The target is a bacterial OmpA-like domain, a fold commonly associated with the peptidoglycan of the cell wall.

Target sequence: MYVNFDTDQTTIRPESEPTVAEVVTLLRQHPQLRLGVEGHTDNTGSPAHNRQLSQGRAQAVVAKLTQAGIATERLRAAGFGSDKPLVANDTEPHKAQNRRVELVKL

The binder is an antibody Fv, with its heavy chain (HC) and light chain (LC) each numbered sequentially.

Starting design: VH: QVQLQQSGTELMRPGASVKISCKAFGYTFTSFGINWMKQRPGQGLDWIGYISPQLLMATNNRKFKGKATLTVDRSSSTAYMELSSLTSEDSAVYYCARPYNKDSPLAYWGQGTLVTVSA VL: DIVLTQSPTYLAVSLGQRATISCRASESLPARLAEWFHWYQQKPGQPPKLLIYRVSNLASGIPARFSGSGSRTDFTLTINPVETDDVATYYCQQEGTDTSTFGSGTKLEIK

This is the structural model for those sequences.
């Protein structure tokens, strides 16, 4: 599951709100489920900037989940900068796909 | 027009703490992170860390963990670095710097702040 | 952590000749990080000045007689021709995700 972002933003795009709601439902249905919340960037910007931005994106998603009542200890936030592209950073649509948070089973 | 102005020379005793300021002029402070560097006399540069005024997040070089604390005050457009438990090894010139843009490295540097810790 | 070793430590060059400064990373760099490799000039009493960024891009206001090249672990700054204003110490830098490292430095003198 992916949550997407605009360039240099940690604000969750409105079109990703249904995905966040789906994740909340999944976590409520499976009380033992723990998720990694993994932030990512496209390839613009320095490595240090992208590490911090991706961490901020992961934290924004964690905040949404905890505001919905999910226990913090079920979630692990991490930022990966541009180290793990989903697709090549060769077009703006592809860069937009890379500007994301991935929800992964721990 | 872009300028980073650092606080003045600090003469310190061992065991004390010192807080160095880096005031930004000529740009939107939250648009760029601030890097901090240490340079001992006659020696090269050590990167201390990076702080984002936008994200309020700091990344410290492991070599300076517990030694240097990076903060910002967005209302005054000022970045700070605090050095704790000073020793003679902390005697150096300290620089703040920001990138020219997102795709280039450190182009705008403060003038440097000399910290001298008596033996 | 990456260590950047510059050579030579001291370089004496005649006016009008070519100066070549090398910087070697202690480990192989991923292609993404190898792009974030830069060169600075520093004169006594001044902060460093950016010369070359991301391997080979000339910084604003820097004369075209400065150039950079390299890949992976080996990077080079070239000054051609050397002028009196070039007497300085030169540093390479590699930007990482959690750390950034400066090279050991090369002091250029006119012989």
């Amino acid at each position: 599951m992916y949550v997407n972002f605009d360039t240099d933003q940690t604000t969750i795009r409105p079109e990703s709100e249904p995905t966040v709601a789906e994740v909340v439902t999944l976590l409520r249905q499976h009380p033992q489920l723990r998720l990694g919340v993994e932030g990512h960037t496209d390839n613009t910007g320095s490595p240090a900037h992208n590490r911090q931005l991706s961490q901020g994106r992961a934290q924004a998603v964690v905040a949404k989940l905890t505001q919905a009542g999910i226990a913090t200890e079920r979630l692990r936030a991490a930022g990966f900068g541009s180290d793990k592209p989903l697709v090549a950073n060769d077009t703006e649509p592809h860069k937009a796909q890379n500007r994301r948070v991935e929800l992964v089973k721990l | 027009q872009v300028q980073l102005q650092q606080s003045g020379t600090e003469l310190m005793r061992p065991g004390a703490s010192v807080k160095i300021s880096c005031k930004a002029f000529g740009y939107t402070f939250t648009s760029f992170g601030i890097n901090w560097m240490k340079q001992r006399p006659g020696q090269g540069l050590d990167w201390i860390g990076y702080i984002s005024p936008q994200l309020l997040m700091a990344t410290n070089n492991r070599k300076f963990k517990g030694k240097a604390t990076l903060t910002v005050d967005r209302s005054s457009s000022t970045a700070y670095m605090e050095l704790s438990s000073l020793t003679s090894e902390d005697s150096a010139v300290y620089y703040c710097a920001r990138p020219y843009n997102k795709d280039s490295p450190l182009a705008y540097w403060g003038q440097g702040t000399l910290v001298t810790v008596s033996a | 952590d990456i260590v950047l070793t510059q050579s030579p430590t001291y370089l004496a060059v005649s006016l009008g000749q070519r100066a070549t400064i090398s910087c070697r990373a202690s480990e192989s760099l991923p292609a993404r990080l190898a792009e974030w490799f830069h060169w600075y000039q520093q004169k006594p009493g001044q902060p460093p000045k950016l010369l070359i960024y991301r391997v080979s891009n000339l910084a604003s206001g820097i004369p075209a007689r400065f150039s950079g090249s390299g890949s992976r672990t080996d990077f080079t700054l070239t000054i051609n021709p050397v002028e009196t204003d070039d007497v300085a110490t030169y540093y390479c830098q590699q930007e990482g995700t959690d750390t950034s490292t400066f090279g050991s430095g090369t002091k250029l003198e006119i012989k």

The site is a helical face running from P47 to Q59, flanked by loops bearing D8, T44 to S46, S82 and D83. Binder residues carry HC or LC here, and target residues have no prefix. Every structure and binding effect below is predicted by computation, not measured. Each round modifies the parent, the best design so far.

## Round 1: LC R32H

LC R32H comes out level with the parent in the prediction. The CDR-L1 arginine forms a salt bridge with D83, whereas histidine rests against S82 and D83 and hydrogen-bonds to the S82 backbone. One polar contact seems to compensate for the other, and the parent stays.

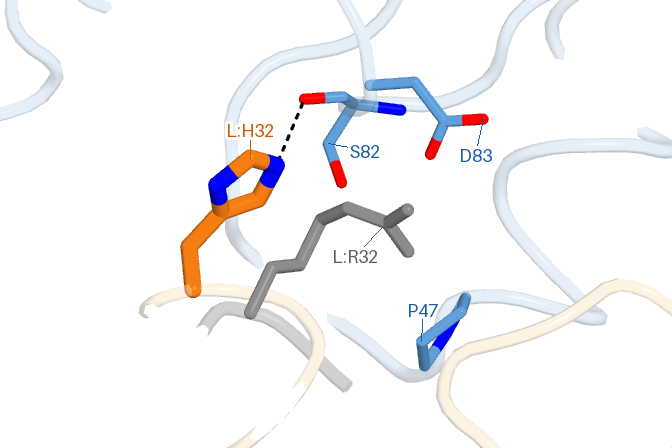
LC R32H near target P47, S82 and D83, with the old side chain gray, the new one orange and the target's residues blue. Throughout, dashed lines are the polar contacts of just the one model drawn; the text goes by what most predictions agree on, which may be fewer bonds.

## Round 2: LC E95D

With LC E95D, the design comes out behind in the prediction. This CDR-L3 glutamate grazes S46 and P47, and the shorter aspartate only P47. LC R32 gains a hydrogen bond to S82, but HC Y50 loses contact with A48, so the shortening may disturb neighboring packing.

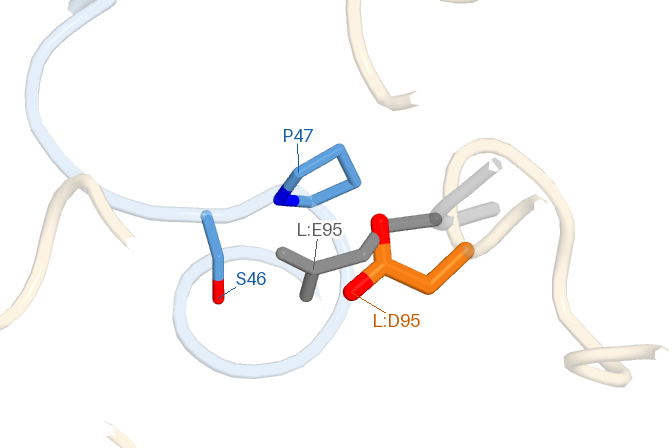
LC E95D beside target S46 and P47.

## Round 3: HC Y50F and LC E95R

Together, HC Y50F and LC E95R fall far behind in the prediction. In the parent, HC Y50 of CDR-H2 lies against A48, H49 and Q52. The variant cannot be placed reliably on the target, so there are no new contacts to read. The lost hydroxyl, the charge reversal or both could be responsible.

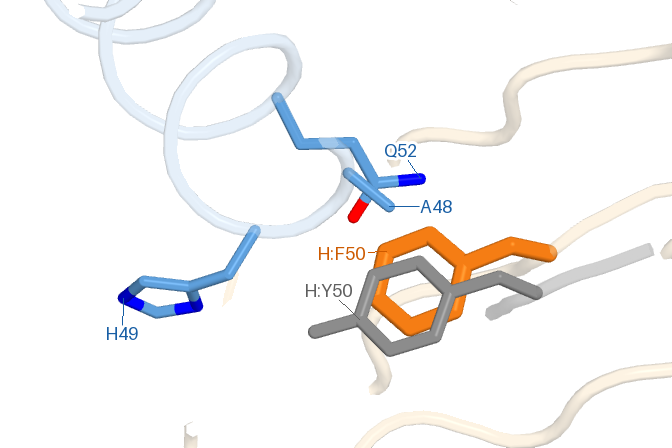
HC Y50F with target A48, H49 and Q52.

## Round 4: LC T97E

LC T97E comes out ahead in the prediction. The CDR-L3 threonine only brushes P47, A48 and R51, while glutamate reaches far enough to sit against P47 and R51 and form a salt bridge with the arginine. That apparently outweighs bringing a negative charge near D83. This design becomes the parent.

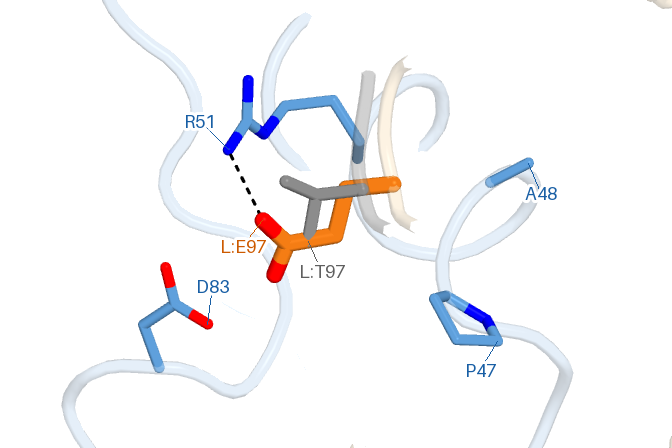
LC T97E among target P47, A48, R51 and D83.

## Round 5: LC R32H

On the new parent, LC R32H makes no clear difference to the prediction. Histidine again trades the salt bridge for contact with S82 and D83, this time hydrogen-bonding to D83. LC E97 is no longer close to D83, but HC D103 loses its hydrogen bond to the G45 backbone. Arginine stays.

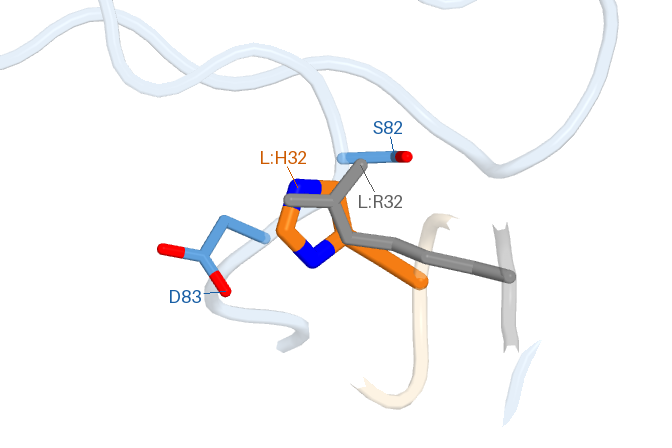
LC R32H next to target S82 and D83.

## Round 6: HC P105G

The prediction puts HC P105G ahead. Neither proline nor glycine at this CDR-H3 position makes steady contact with the target, so contacts do not explain the gain. Glycine may let the loop adopt a backbone shape that proline forbids. The substitution is carried forward.

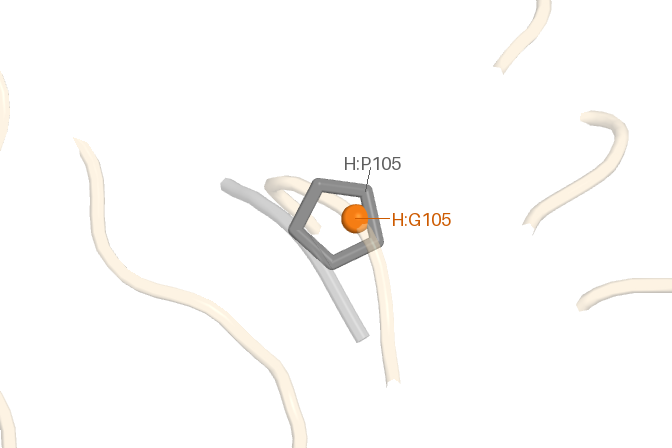
HC P105G, with no target residue near enough to draw.

## Round 7: HC G33D

HC G33D lands far behind the parent in the prediction. The CDR-H1 glycine has no stable target contact, whereas aspartate hydrogen-bonds to H49, and HC Y50 and LC G96 gain bonds to the A48 backbone. Crowding, or stripping water from a carboxylate, may cost more than these bonds return.

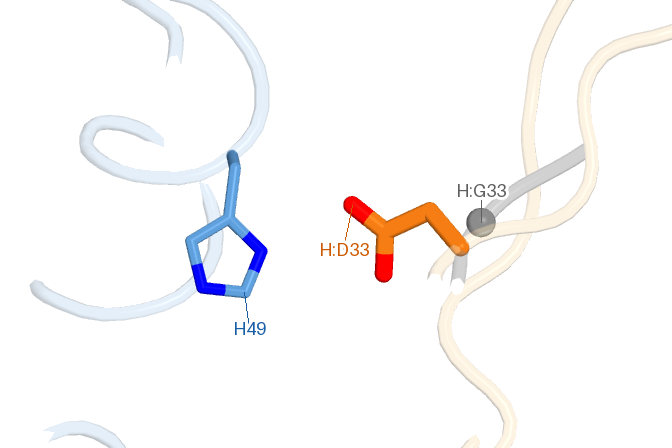
HC G33D with target H49.

## Round 8: HC L106P and LC R32H

Paired, HC L106P and LC R32H come out ahead in the prediction. HC 106, in CDR-H3, stays off the target as either residue, and LC H32 replaces the salt bridge with the contacts seen in round 5. LC E97 loses its closeness to D83, and LC D98 its salt bridge with R51.

Histidine alone was neutral on earlier parents, which hints at proline shaping the loop, but HC L106P is never tested alone. Both enter the parent.

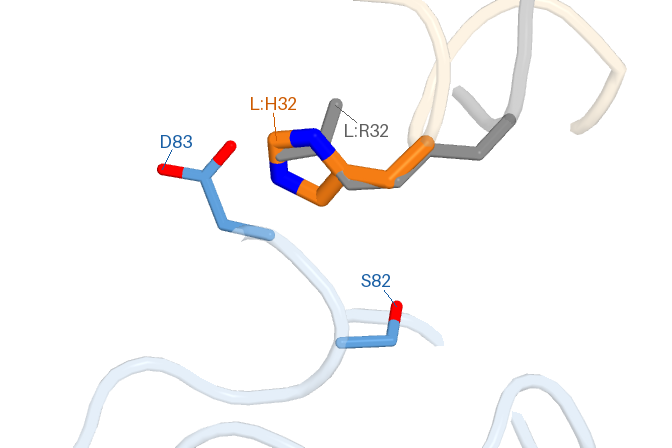
LC R32H against target S82 and D83.

## Round 9: HC K102G

HC K102G leaves the design behind in the prediction. The CDR-H3 lysine forms a salt bridge with D8, and glycine offers only a backbone hydrogen bond with G45. HC L55 also slips off L53. The lost charge pair is the likeliest cause, though a looser loop could contribute.

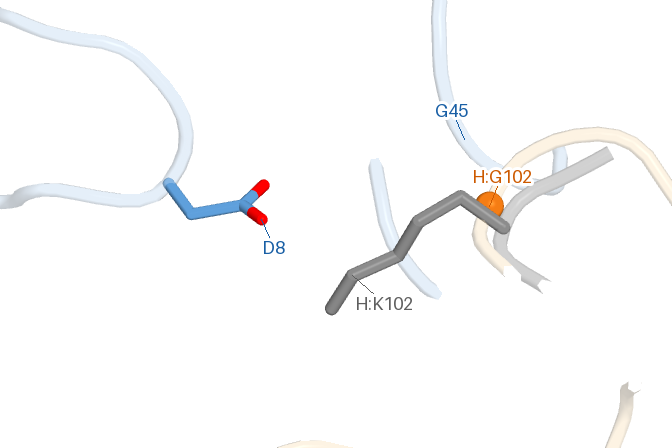
HC K102G with target D8 and G45.

## Round 10: HC S52K and LC D98E

The combination of HC S52K and LC D98E comes out far behind in the prediction. The CDR-H2 serine just skims Q52, while lysine presses against H49. LC E98 forms a salt bridge with R51 that the parent's aspartate lacks, but LC E97 again lies near D83, and contacts with L53 and S82 disappear. A long cation may fit poorly beside the helix, although the two effects cannot be separated.

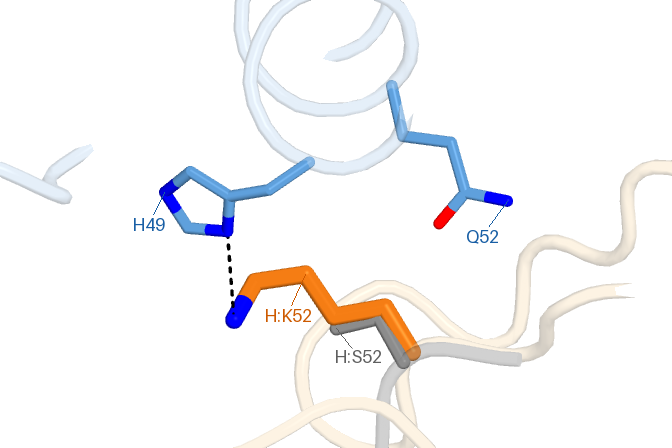
HC S52K near target H49 and Q52.

## Round 11: HC D103K

The prediction is about even between HC D103K and the parent. By now this CDR-H3 aspartate only grazes T44 and G45, and lysine makes no lasting contact. Elsewhere, LC D98 regains R51, LC E97 nears D83, and packing against L53 and D83 is lost. Tolerance of a charge reversal suggests a largely exposed position.

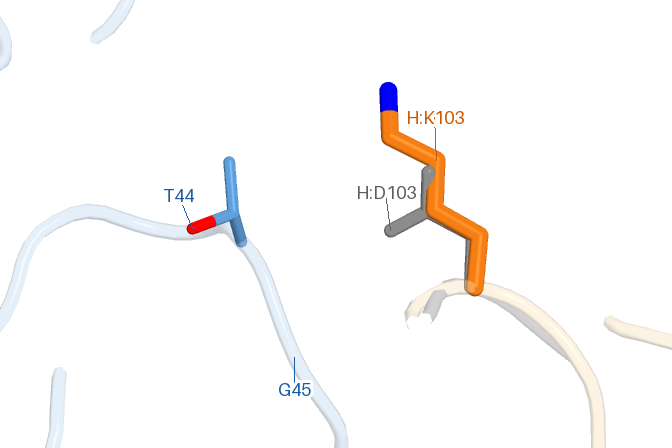
HC D103K with target T44 and G45.

## Round 12: HC D103H

HC D103H also comes out level in the prediction. Histidine keeps a faint touch on T44 but none on G45, and LC D98 again pairs with R51. Acid, base and imidazole all seem acceptable here, and the parent keeps aspartate.

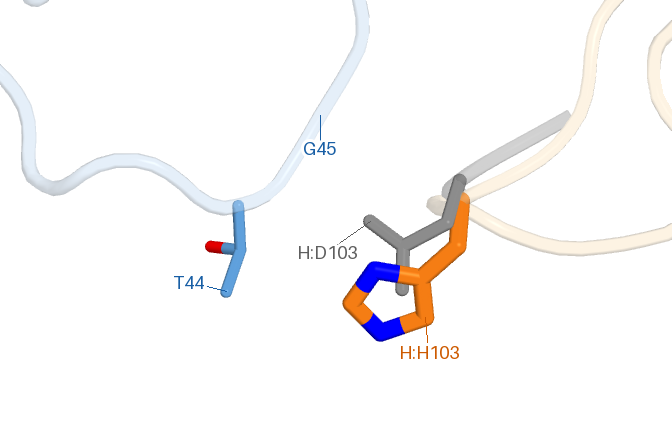
HC D103H with target T44 and G45.

## Round 13: HC Y50W

With HC Y50W, the design drops far behind in the prediction. Tryptophan still covers A48, H49 and Q52, but the hydrogen bond from its own backbone to Q52 is gone, as are the contacts of HC L55 with L53 and LC H32 with S82. The larger ring probably shifts how the Fv sits on the helix.

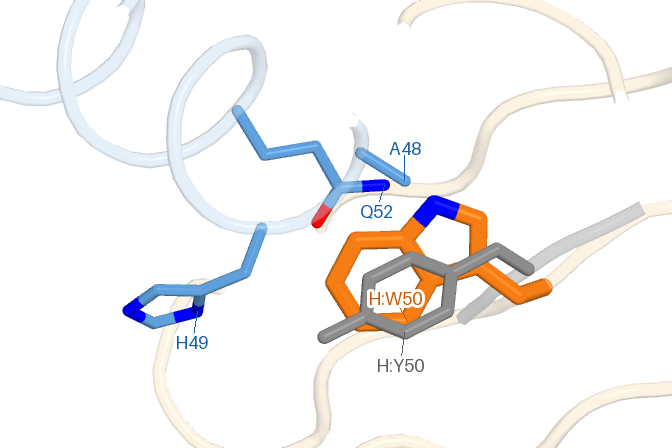
HC Y50W against target A48, H49 and Q52.

## Round 14: HC Q54S and HC L55I

HC Q54S with HC L55I comes out behind in the prediction. In CDR-H2, the glutamine hydrogen-bonds to the D8 backbone, and the shorter serine loses that hold. Isoleucine preserves leucine's contacts with Q52 and L53, and HC Y50 gains a bond to H49. The lost reach to D8 is the more visible suspect, but neither substitution is isolated.

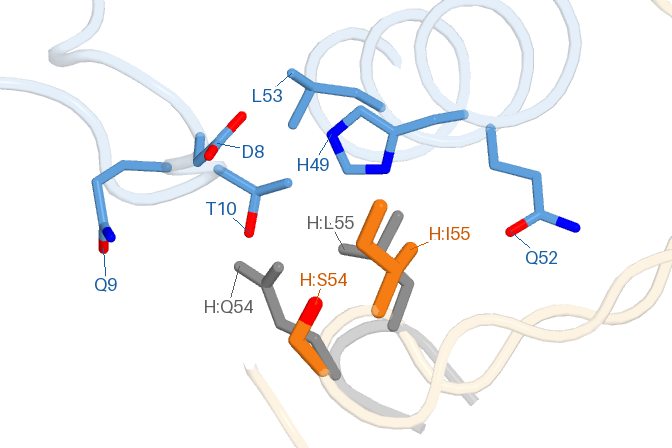
HC Q54S and HC L55I near target D8, H49, Q52 and L53.

## Round 15: HC D103K and LC F37L

Combining HC D103K and LC F37L leaves the prediction about where it was. Lysine again gives up the light touch on T44 and G45, and framework position LC 37 has no steady target contact as phenylalanine or leucine. Since lysine alone was neutral, the smaller framework residue seems tolerated. Neither is kept.

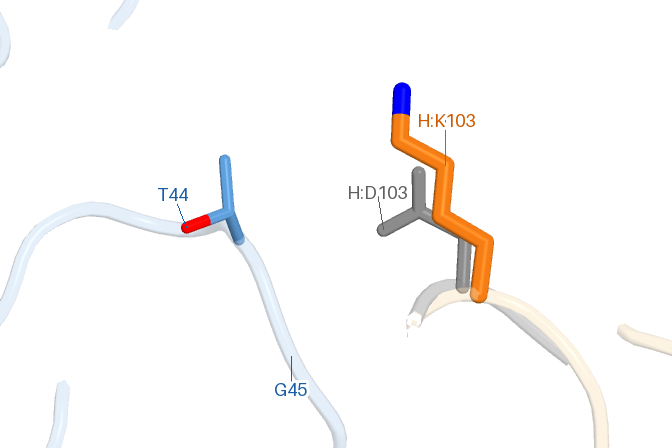
HC D103K beside target T44 and G45.

## Round 16: LC L33K

In the prediction, LC L33K comes out behind. The CDR-L1 leucine sits against P47, whereas lysine leaves it for a salt bridge with D83, and LC H32 loses its packing on S82 and D83. An exposed charge pair seems a poor exchange for those close contacts.

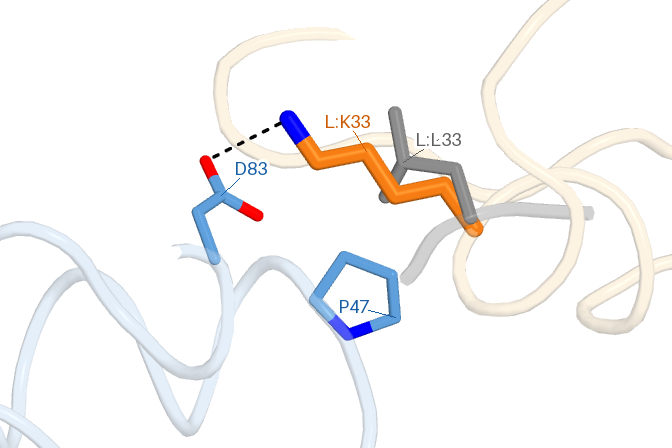
LC L33K with target P47 and D83.

## The resulting design

The best design overall is that of round 8, carrying HC P105G, HC L106P, LC R32H and LC T97E. It comes out far ahead of the start in the prediction, with a confidently modelled interface.

Final design: VH: QVQLQQSGTELMRPGASVKISCKAFGYTFTSFGINWMKQRPGQGLDWIGYISPQLLMATNNRKFKGKATLTVDRSSSTAYMELSSLTSEDSAVYYCARPYNKDSGPAYWGQGTLVTVSA VL: DIVLTQSPTYLAVSLGQRATISCRASESLPAHLAEWFHWYQQKPGQPPKLLIYRVSNLASGIPARFSGSGSRTDFTLTINPVETDDVATYYCQQEGEDTSTFGSGTKLEIK

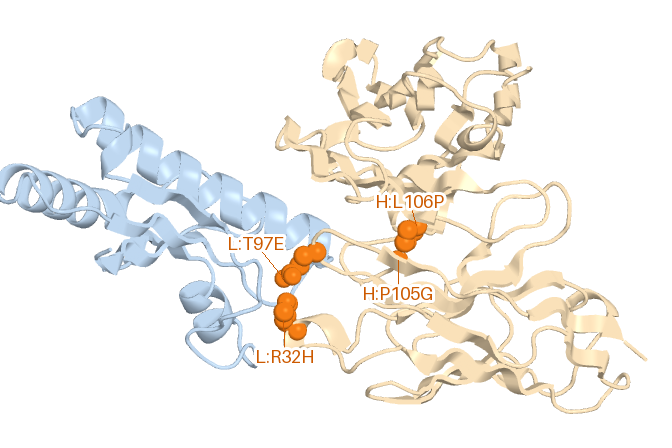
The final complex, with the target pale blue, the binder pale orange and side chains that differ from the start as orange spheres.

## What this target wants

The predictions favor a close fit along the helix. Tyrosine at HC 50 covers A48, H49 and Q52, while HC L55, HC M57 and HC T59 surround Q52 with packing and hydrogen bonds. P47 suits nonpolar cover from LC L33 and LC W36, with glutamate favored over aspartate at nearby LC 95. Of these, HC 57, HC 59 and LC 36 were never varied.

Around that core, the predictions favor long polar side chains: glutamate at LC 97 for R51, lysine at HC 102 for D8, and probably glutamine at HC 54 for the D8 backbone. D83 accepts arginine or histidine at LC 32. Off the interface, glycine at HC 105 is favored, as is proline at HC 106 when paired with LC H32, while HC 103 is permissive.

They disfavor a larger ring at HC 50, aspartate in place of HC G33, lysine at LC 33 and possibly lysine at HC 52. A new hydrogen bond or salt bridge is no assurance of better predicted binding, especially when it displaces existing packing.